The target was an XRE family transcriptional regulator from Paracoccaceae, possibly a single domain of it.

Target sequence: MDGDLDDFDRRLGERLKALRTKRGLSLADVAAEIGVSYQQMQKYEAGQNSLSVKRMLRIADLLVVDPHVILKSVFRESCEDGLYRLQPFQRTGERHRILKAYFSLPEDIRLAVWHLVEEVHGQMNRKP

Starting nanobody, numbered sequentially like the target: QVQLQESGGGLEQAGDSLRLSCAASGLTIRDYSMGWFRQAPGKEREFVAYINRKGNLTYYTNSVKGRFTISRDNAKNTVYLQMNSLKPEDTAVYYCARKPPGGFLSKLSSYDYWGQGTQVTVSS

No experiment contributed here: all structures and binding effects were predicted by computation.

## Round 1: L105I and K107R

With L105I and K107R in CDR3, the nanobody ranked about level with the starting design, which remained the template. Isoleucine kept leucine's backbone hydrogen bond and packing with target D61 but lost touch with target L62. Neither residue at binder position 107 engaged the target steadily.

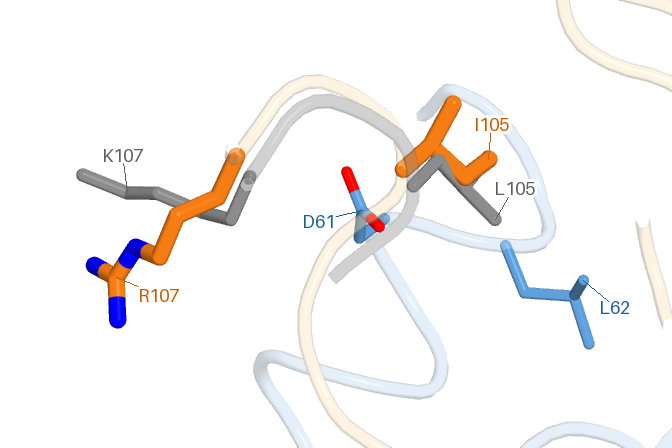
L105I and K107R with target D61 and L62; in close-ups, old side chains are gray, new ones orange and target residues blue. Here and below, any dashes link polar atoms that lie close in one sampled model; some don't hold up in repeat predictions, and the text doesn't count them.

## Round 2: R53W and L105F

Combining R53W in CDR2 with L105F ranked far worse and was discarded. The complex could not be modelled reliably. In the template, binder R53 lay against target A32 and formed a salt bridge with target E33. Tryptophan cannot supply that charge, a plausible cause, although L105F may have contributed.

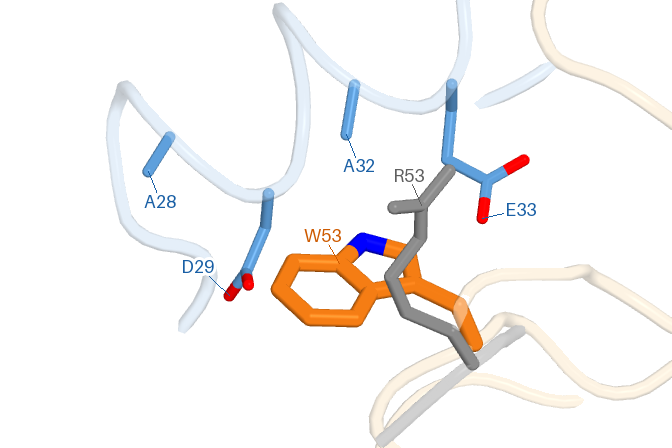
R53W overlaid on the template's pose, with target A28, D29, A32 and E33.

## Round 3: L57Q and P101E

L57Q in CDR2 and P101E in CDR3 together ranked far worse, leaving the template unchanged and the binding mode uncertain. Binder L57 had rested on target L25 and L62, while P101 grazed target A32, E33 and G35. A polar amide among leucines or an acid near E33 could each have been costly.

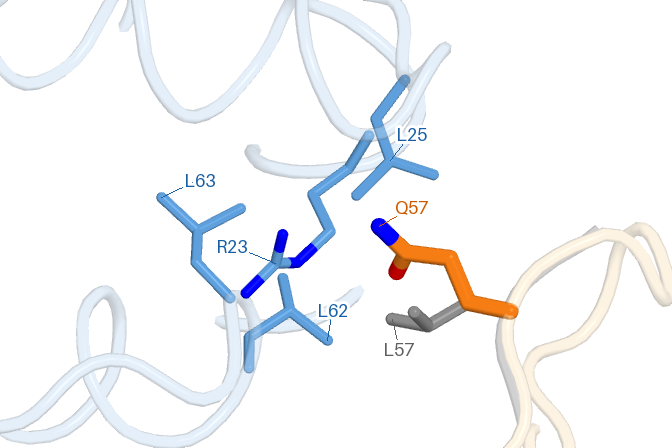
L57Q overlaid on the template's pose, with target R23, L25, L62 and L63.

## Round 4: Y50I and G103Y

The variant carrying Y50I in CDR2 and G103Y in CDR3 ranked far worse and was dropped. No dependable structure emerged. Isoleucine offered neither the ring of binder Y50 nor its hydrogen bond to target E33, and tyrosine may have crowded the loop where glycine had just brushed target R58.

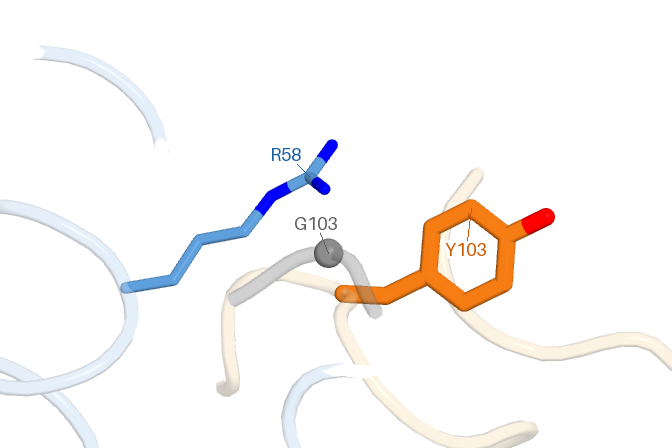
G103Y overlaid on the template's pose, with target R58.

## Round 5: K54R and Y59P

K54R and Y59P, both in CDR2, ranked better and gave a new template. Arginine preserved lysine's salt bridge with target D29, though not its packing, and proline replaced tyrosine against target V64. Such similar contacts did not explain the gain or show which substitution produced it.

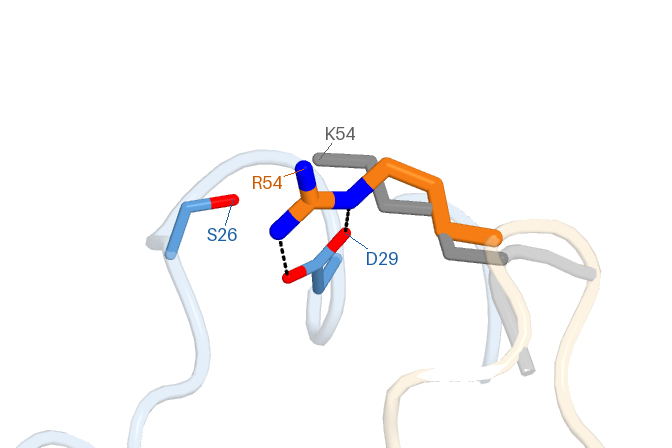
K54R with target S26 and D29.

## Round 6: R54K and N56G

Pairing R54K with N56G in CDR2 ranked worse, so neither was kept. Target D29 lost both its salt bridge from binder R54 and its hydrogen bond from N56. The nanobody shifted: its F47 reached target V64 and its L57 reached D29 and E33, while its S33, N52 and R53 gave up contacts with target E33 or A32. Holding D29 may have helped to position the loop.

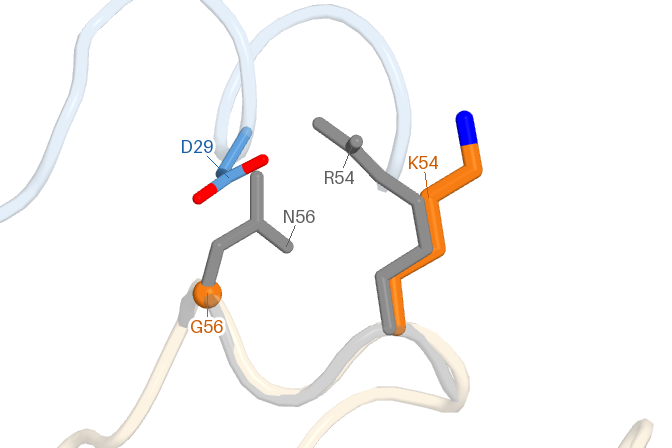
N56G and R54K with target D29, the old binder overlaid on the new pose.

## Round 7: N52Y

On its own, N52Y in CDR2 ranked far worse and was rejected. The small asparagine had nestled against target E33, whereas the tyrosine variant could not be placed with confidence. There was probably too little room for a ring.

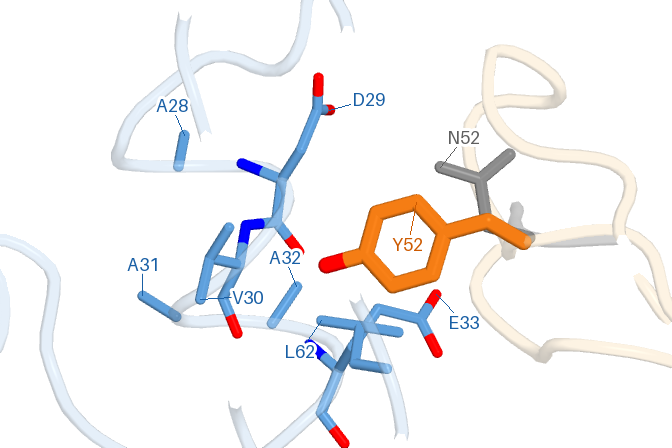
N52Y overlaid on the template's pose, with target residues A28 to E33 and L62.

## Round 8: L57M and F104D

L57M with F104D in CDR3 ranked far worse, yielding no trustworthy complex, and the template stood. Binder F104 had lain across L57, R58 and D61 of a target helix. Aspartate removed that broad surface and put an acid near D61. This seemed likelier to hurt than methionine beside target L25 and L62, but the effects were not separated.

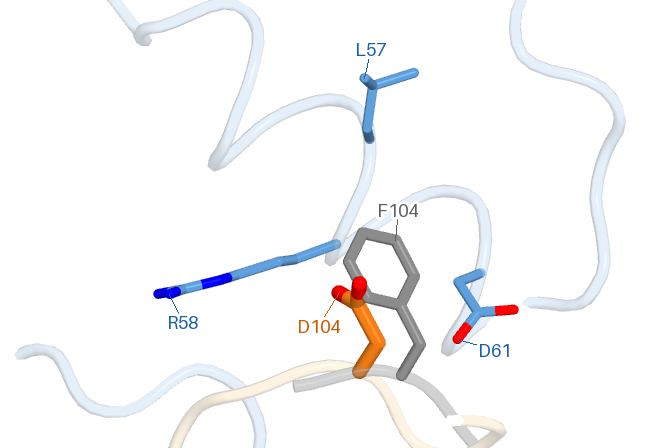
F104D with target L57, R58 and D61.

## Round 9: Y50W and L105R

A design with Y50W and L105R ranked better and became the template. Binder W50 traded tyrosine's hydrogen bond for packing against target E33 and L62. R105 let go of L62 but kept leucine's contacts with target D61, adding a salt bridge and a hydrogen bond to its backbone. Binder R53 also regained its starting salt bridge with E33. Either substitution, or both, could account for the gain.

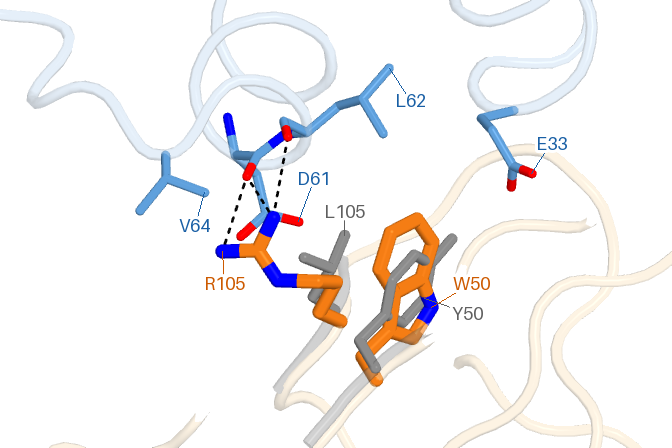
L105R and Y50W with target E33, D61, L62 and V64.

## Round 10: R53L and L57R

Introducing R53L and L57R produced a design that ranked far worse and was set aside. Its placement was unresolved. Leucine could not reproduce the salt bridge from binder R53 to target E33 or its hydrogen bond to the A32 backbone. Meanwhile, arginine brought charge to the site beside target L25 and L62. Both were plausible mismatches.

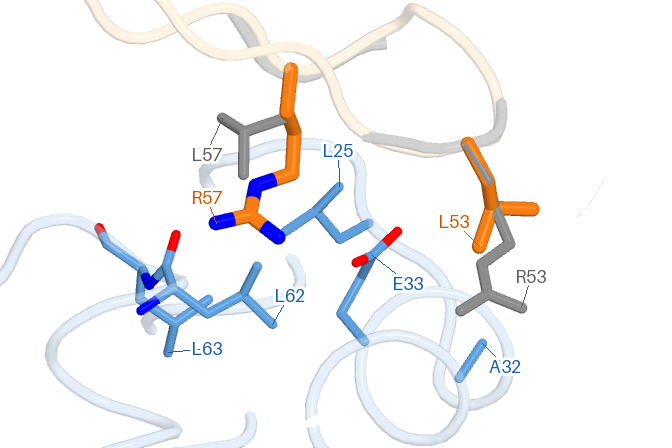
L57R and R53L overlaid on the template's pose, with target L25, A32, E33, L62 and L63.

## Round 11: P59Y

The reversion P59Y ranked worse, so proline stayed. Both residues touched target V64, but with tyrosine the salt bridge between binder R105 and target D61 disappeared. Proline may have helped indirectly, through backbone shape or the seating of the nanobody, and probably contributed in round 5.

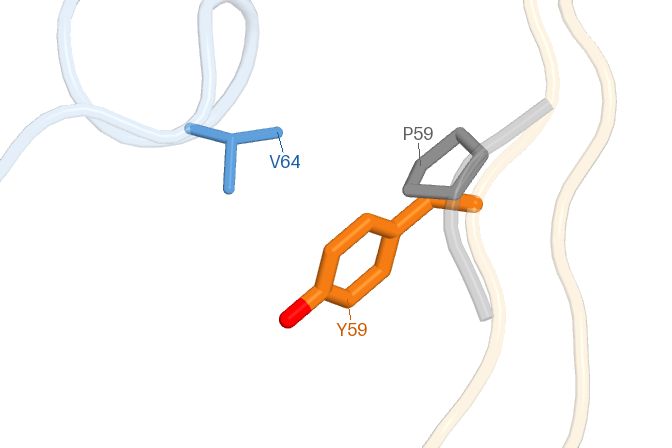
P59Y with target V64.

## Round 12: L57W

With L57W alone, the design ranked far better and took over as the template. Leucine had touched target L25 and L62. Tryptophan kept L25, extended to target R23 and L63, and hydrogen-bonded to the L62 backbone. Its indole likely suited this patch by combining a wide nonpolar face with a hydrogen bond donor.

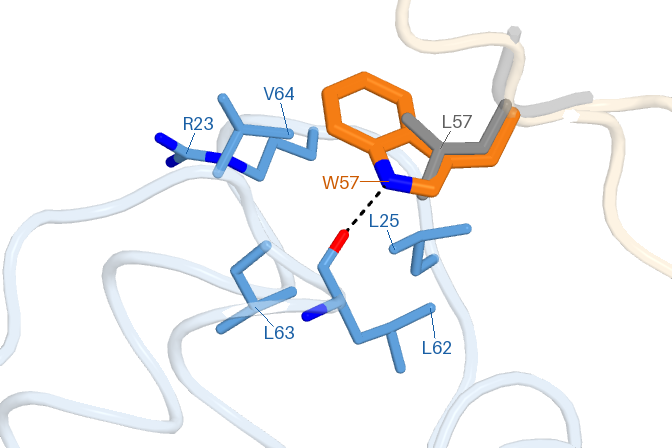
L57W with target R23, L25, L62, L63 and V64.

## Round 13: R54K and G103S

R54K alongside G103S ranked worse and was not adopted. Lysine still formed a salt bridge with target D29 and also lay against it, while serine lost glycine's faint contact with target R58. These small differences did not clearly explain the decline.

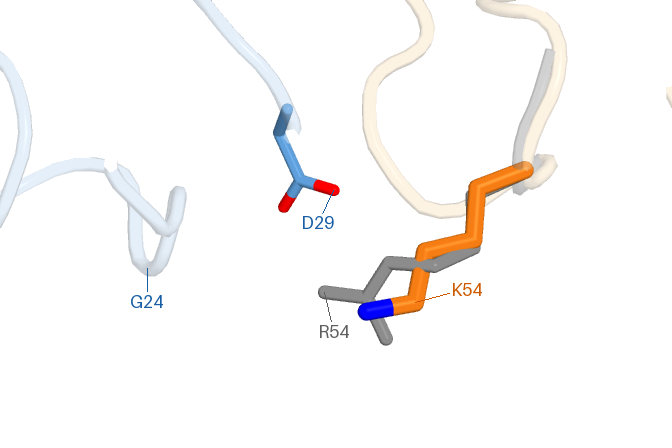
R54K with target G24 and D29.

## Round 14: G102L

The CDR3 substitution G102L ranked worse, and glycine was retained. Leucine reached target R58, but the hydrogen bond between the backbones of binder G102 and target E33 was lost. Glycine probably permitted a close approach worth more than the added packing.

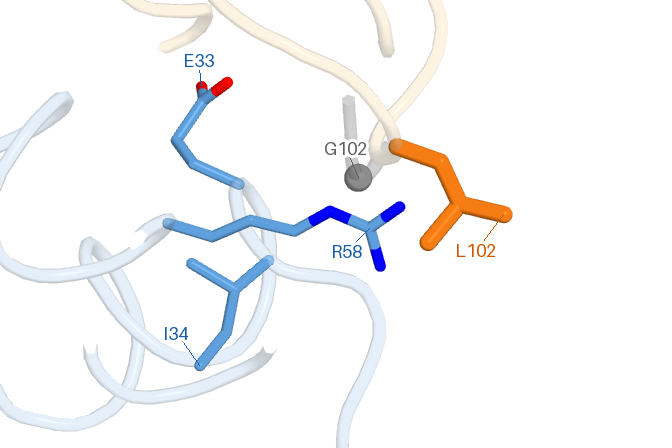
G102L with target E33, I34 and R58.

## Round 15: F104W

After F104W the design ranked about the same, and the template kept phenylalanine. Tryptophan covered the same target residues, L57, R58 and D61, so the larger ring apparently had little more to offer.

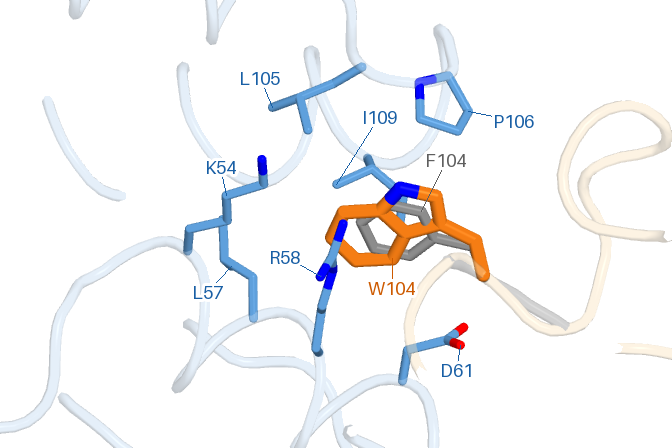
F104W with target K54, L57, R58, D61, L105, P106 and I109, the old binder overlaid on the new pose.

## Round 16: S33N and F104Q

Together, S33N in CDR1 and F104Q ranked far worse and were abandoned. Asparagine maintained serine's hydrogen bond to target E33, but glutamine touched only target D61, leaving target L57 and R58. Binder N52 lost its packing with E33, and R53 its hold on A32. New contacts from binder N56, W57 and K99 to target G24, V64 and E33, respectively, did not compensate. Losing the ring was a likely factor, though not an isolated one.

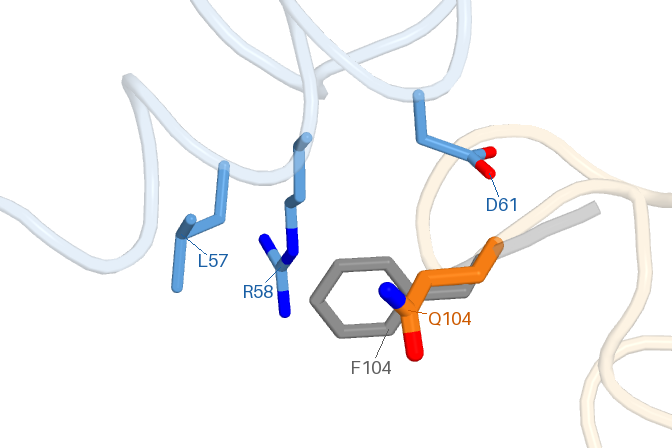
F104Q with target L57, R58 and D61.

## Round 17: S33L

S33L ranked worse, leaving serine in the template. Leucine touched target E33 without hydrogen-bonding to it, and binder W50 lost its own contact with E33. A small polar side chain seemed the better partner for this acid.

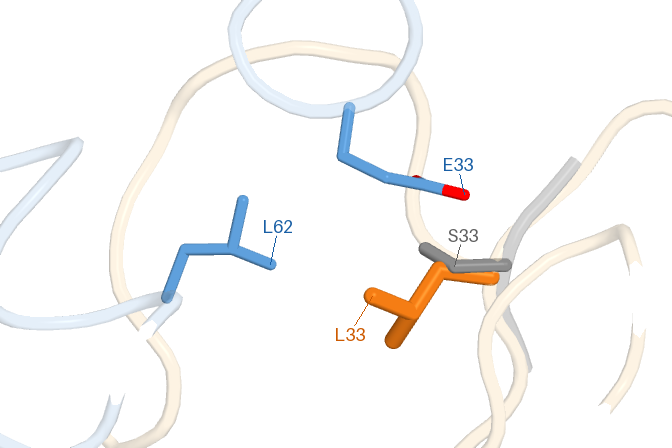
S33L with target E33 and L62.

## Round 18: R53L and P101G

The pair R53L and P101G ranked far worse and was not carried forward. No credible binding arrangement was found. Leucine again removed arginine's polar links to target A32 and E33, while glycine may have loosened CDR3 where proline had skimmed A32, E33 and G35. Every replacement of binder R53 had fared badly, but always alongside another substitution.

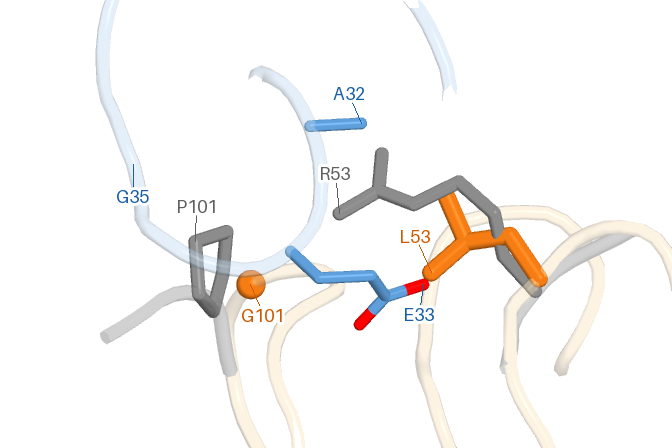
R53L and P101G overlaid on the template's pose, with target A32, E33 and G35.

## What the predictions favored

The best design came from round 12 and carried Y50W, K54R, L57W, Y59P and L105R. It ranked far better than the start, with a confidently predicted interface.

Final sequence: QVQLQESGGGLEQAGDSLRLSCAASGLTIRDYSMGWFRQAPGKEREFVAWINRRGNWTPYTNSVKGRFTISRDNAKNTVYLQMNSLKPEDTAVYYCARKPPGGFRSKLSSYDYWGQGTQVTVSS

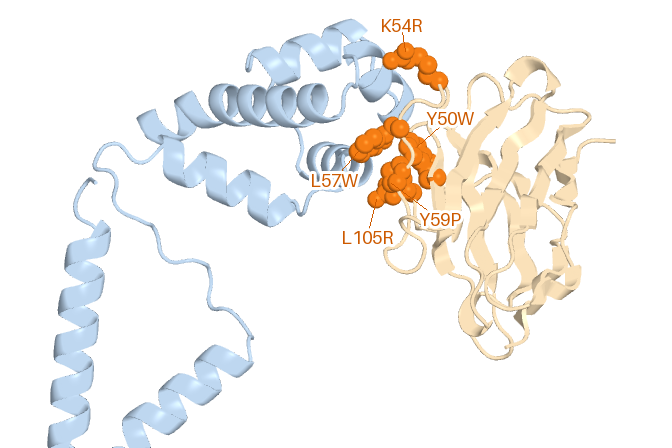
The final complex, with the target pale blue, the binder pale orange and side chains changed from the start as orange spheres.

The predictions favored positive and polar partners for the target's acids. Binder R54 and N56 served D29, and R105 served D61. Target E33 was surrounded by binder R53, a small hydrogen-bonding S33, a compact N52 and the backbone of G102.

On nonpolar surfaces they favored rings. The clearest case was binder W57 over target R23, L25 and L63. Binder W50 covered target E33 and L62, phenylalanine or tryptophan at 104 lay across target L57, R58 and D61, and proline at 59 was preferred beside target V64.

The substitutions most clearly to avoid were bulky ones at binder positions 33, 52 and 102, and tyrosine at 59. With less certainty, since they were tried only in pairs, the predictions also argued against removing R53 or N56, replacing P101 or G103, and putting glutamine or a charged residue at 57 or 104.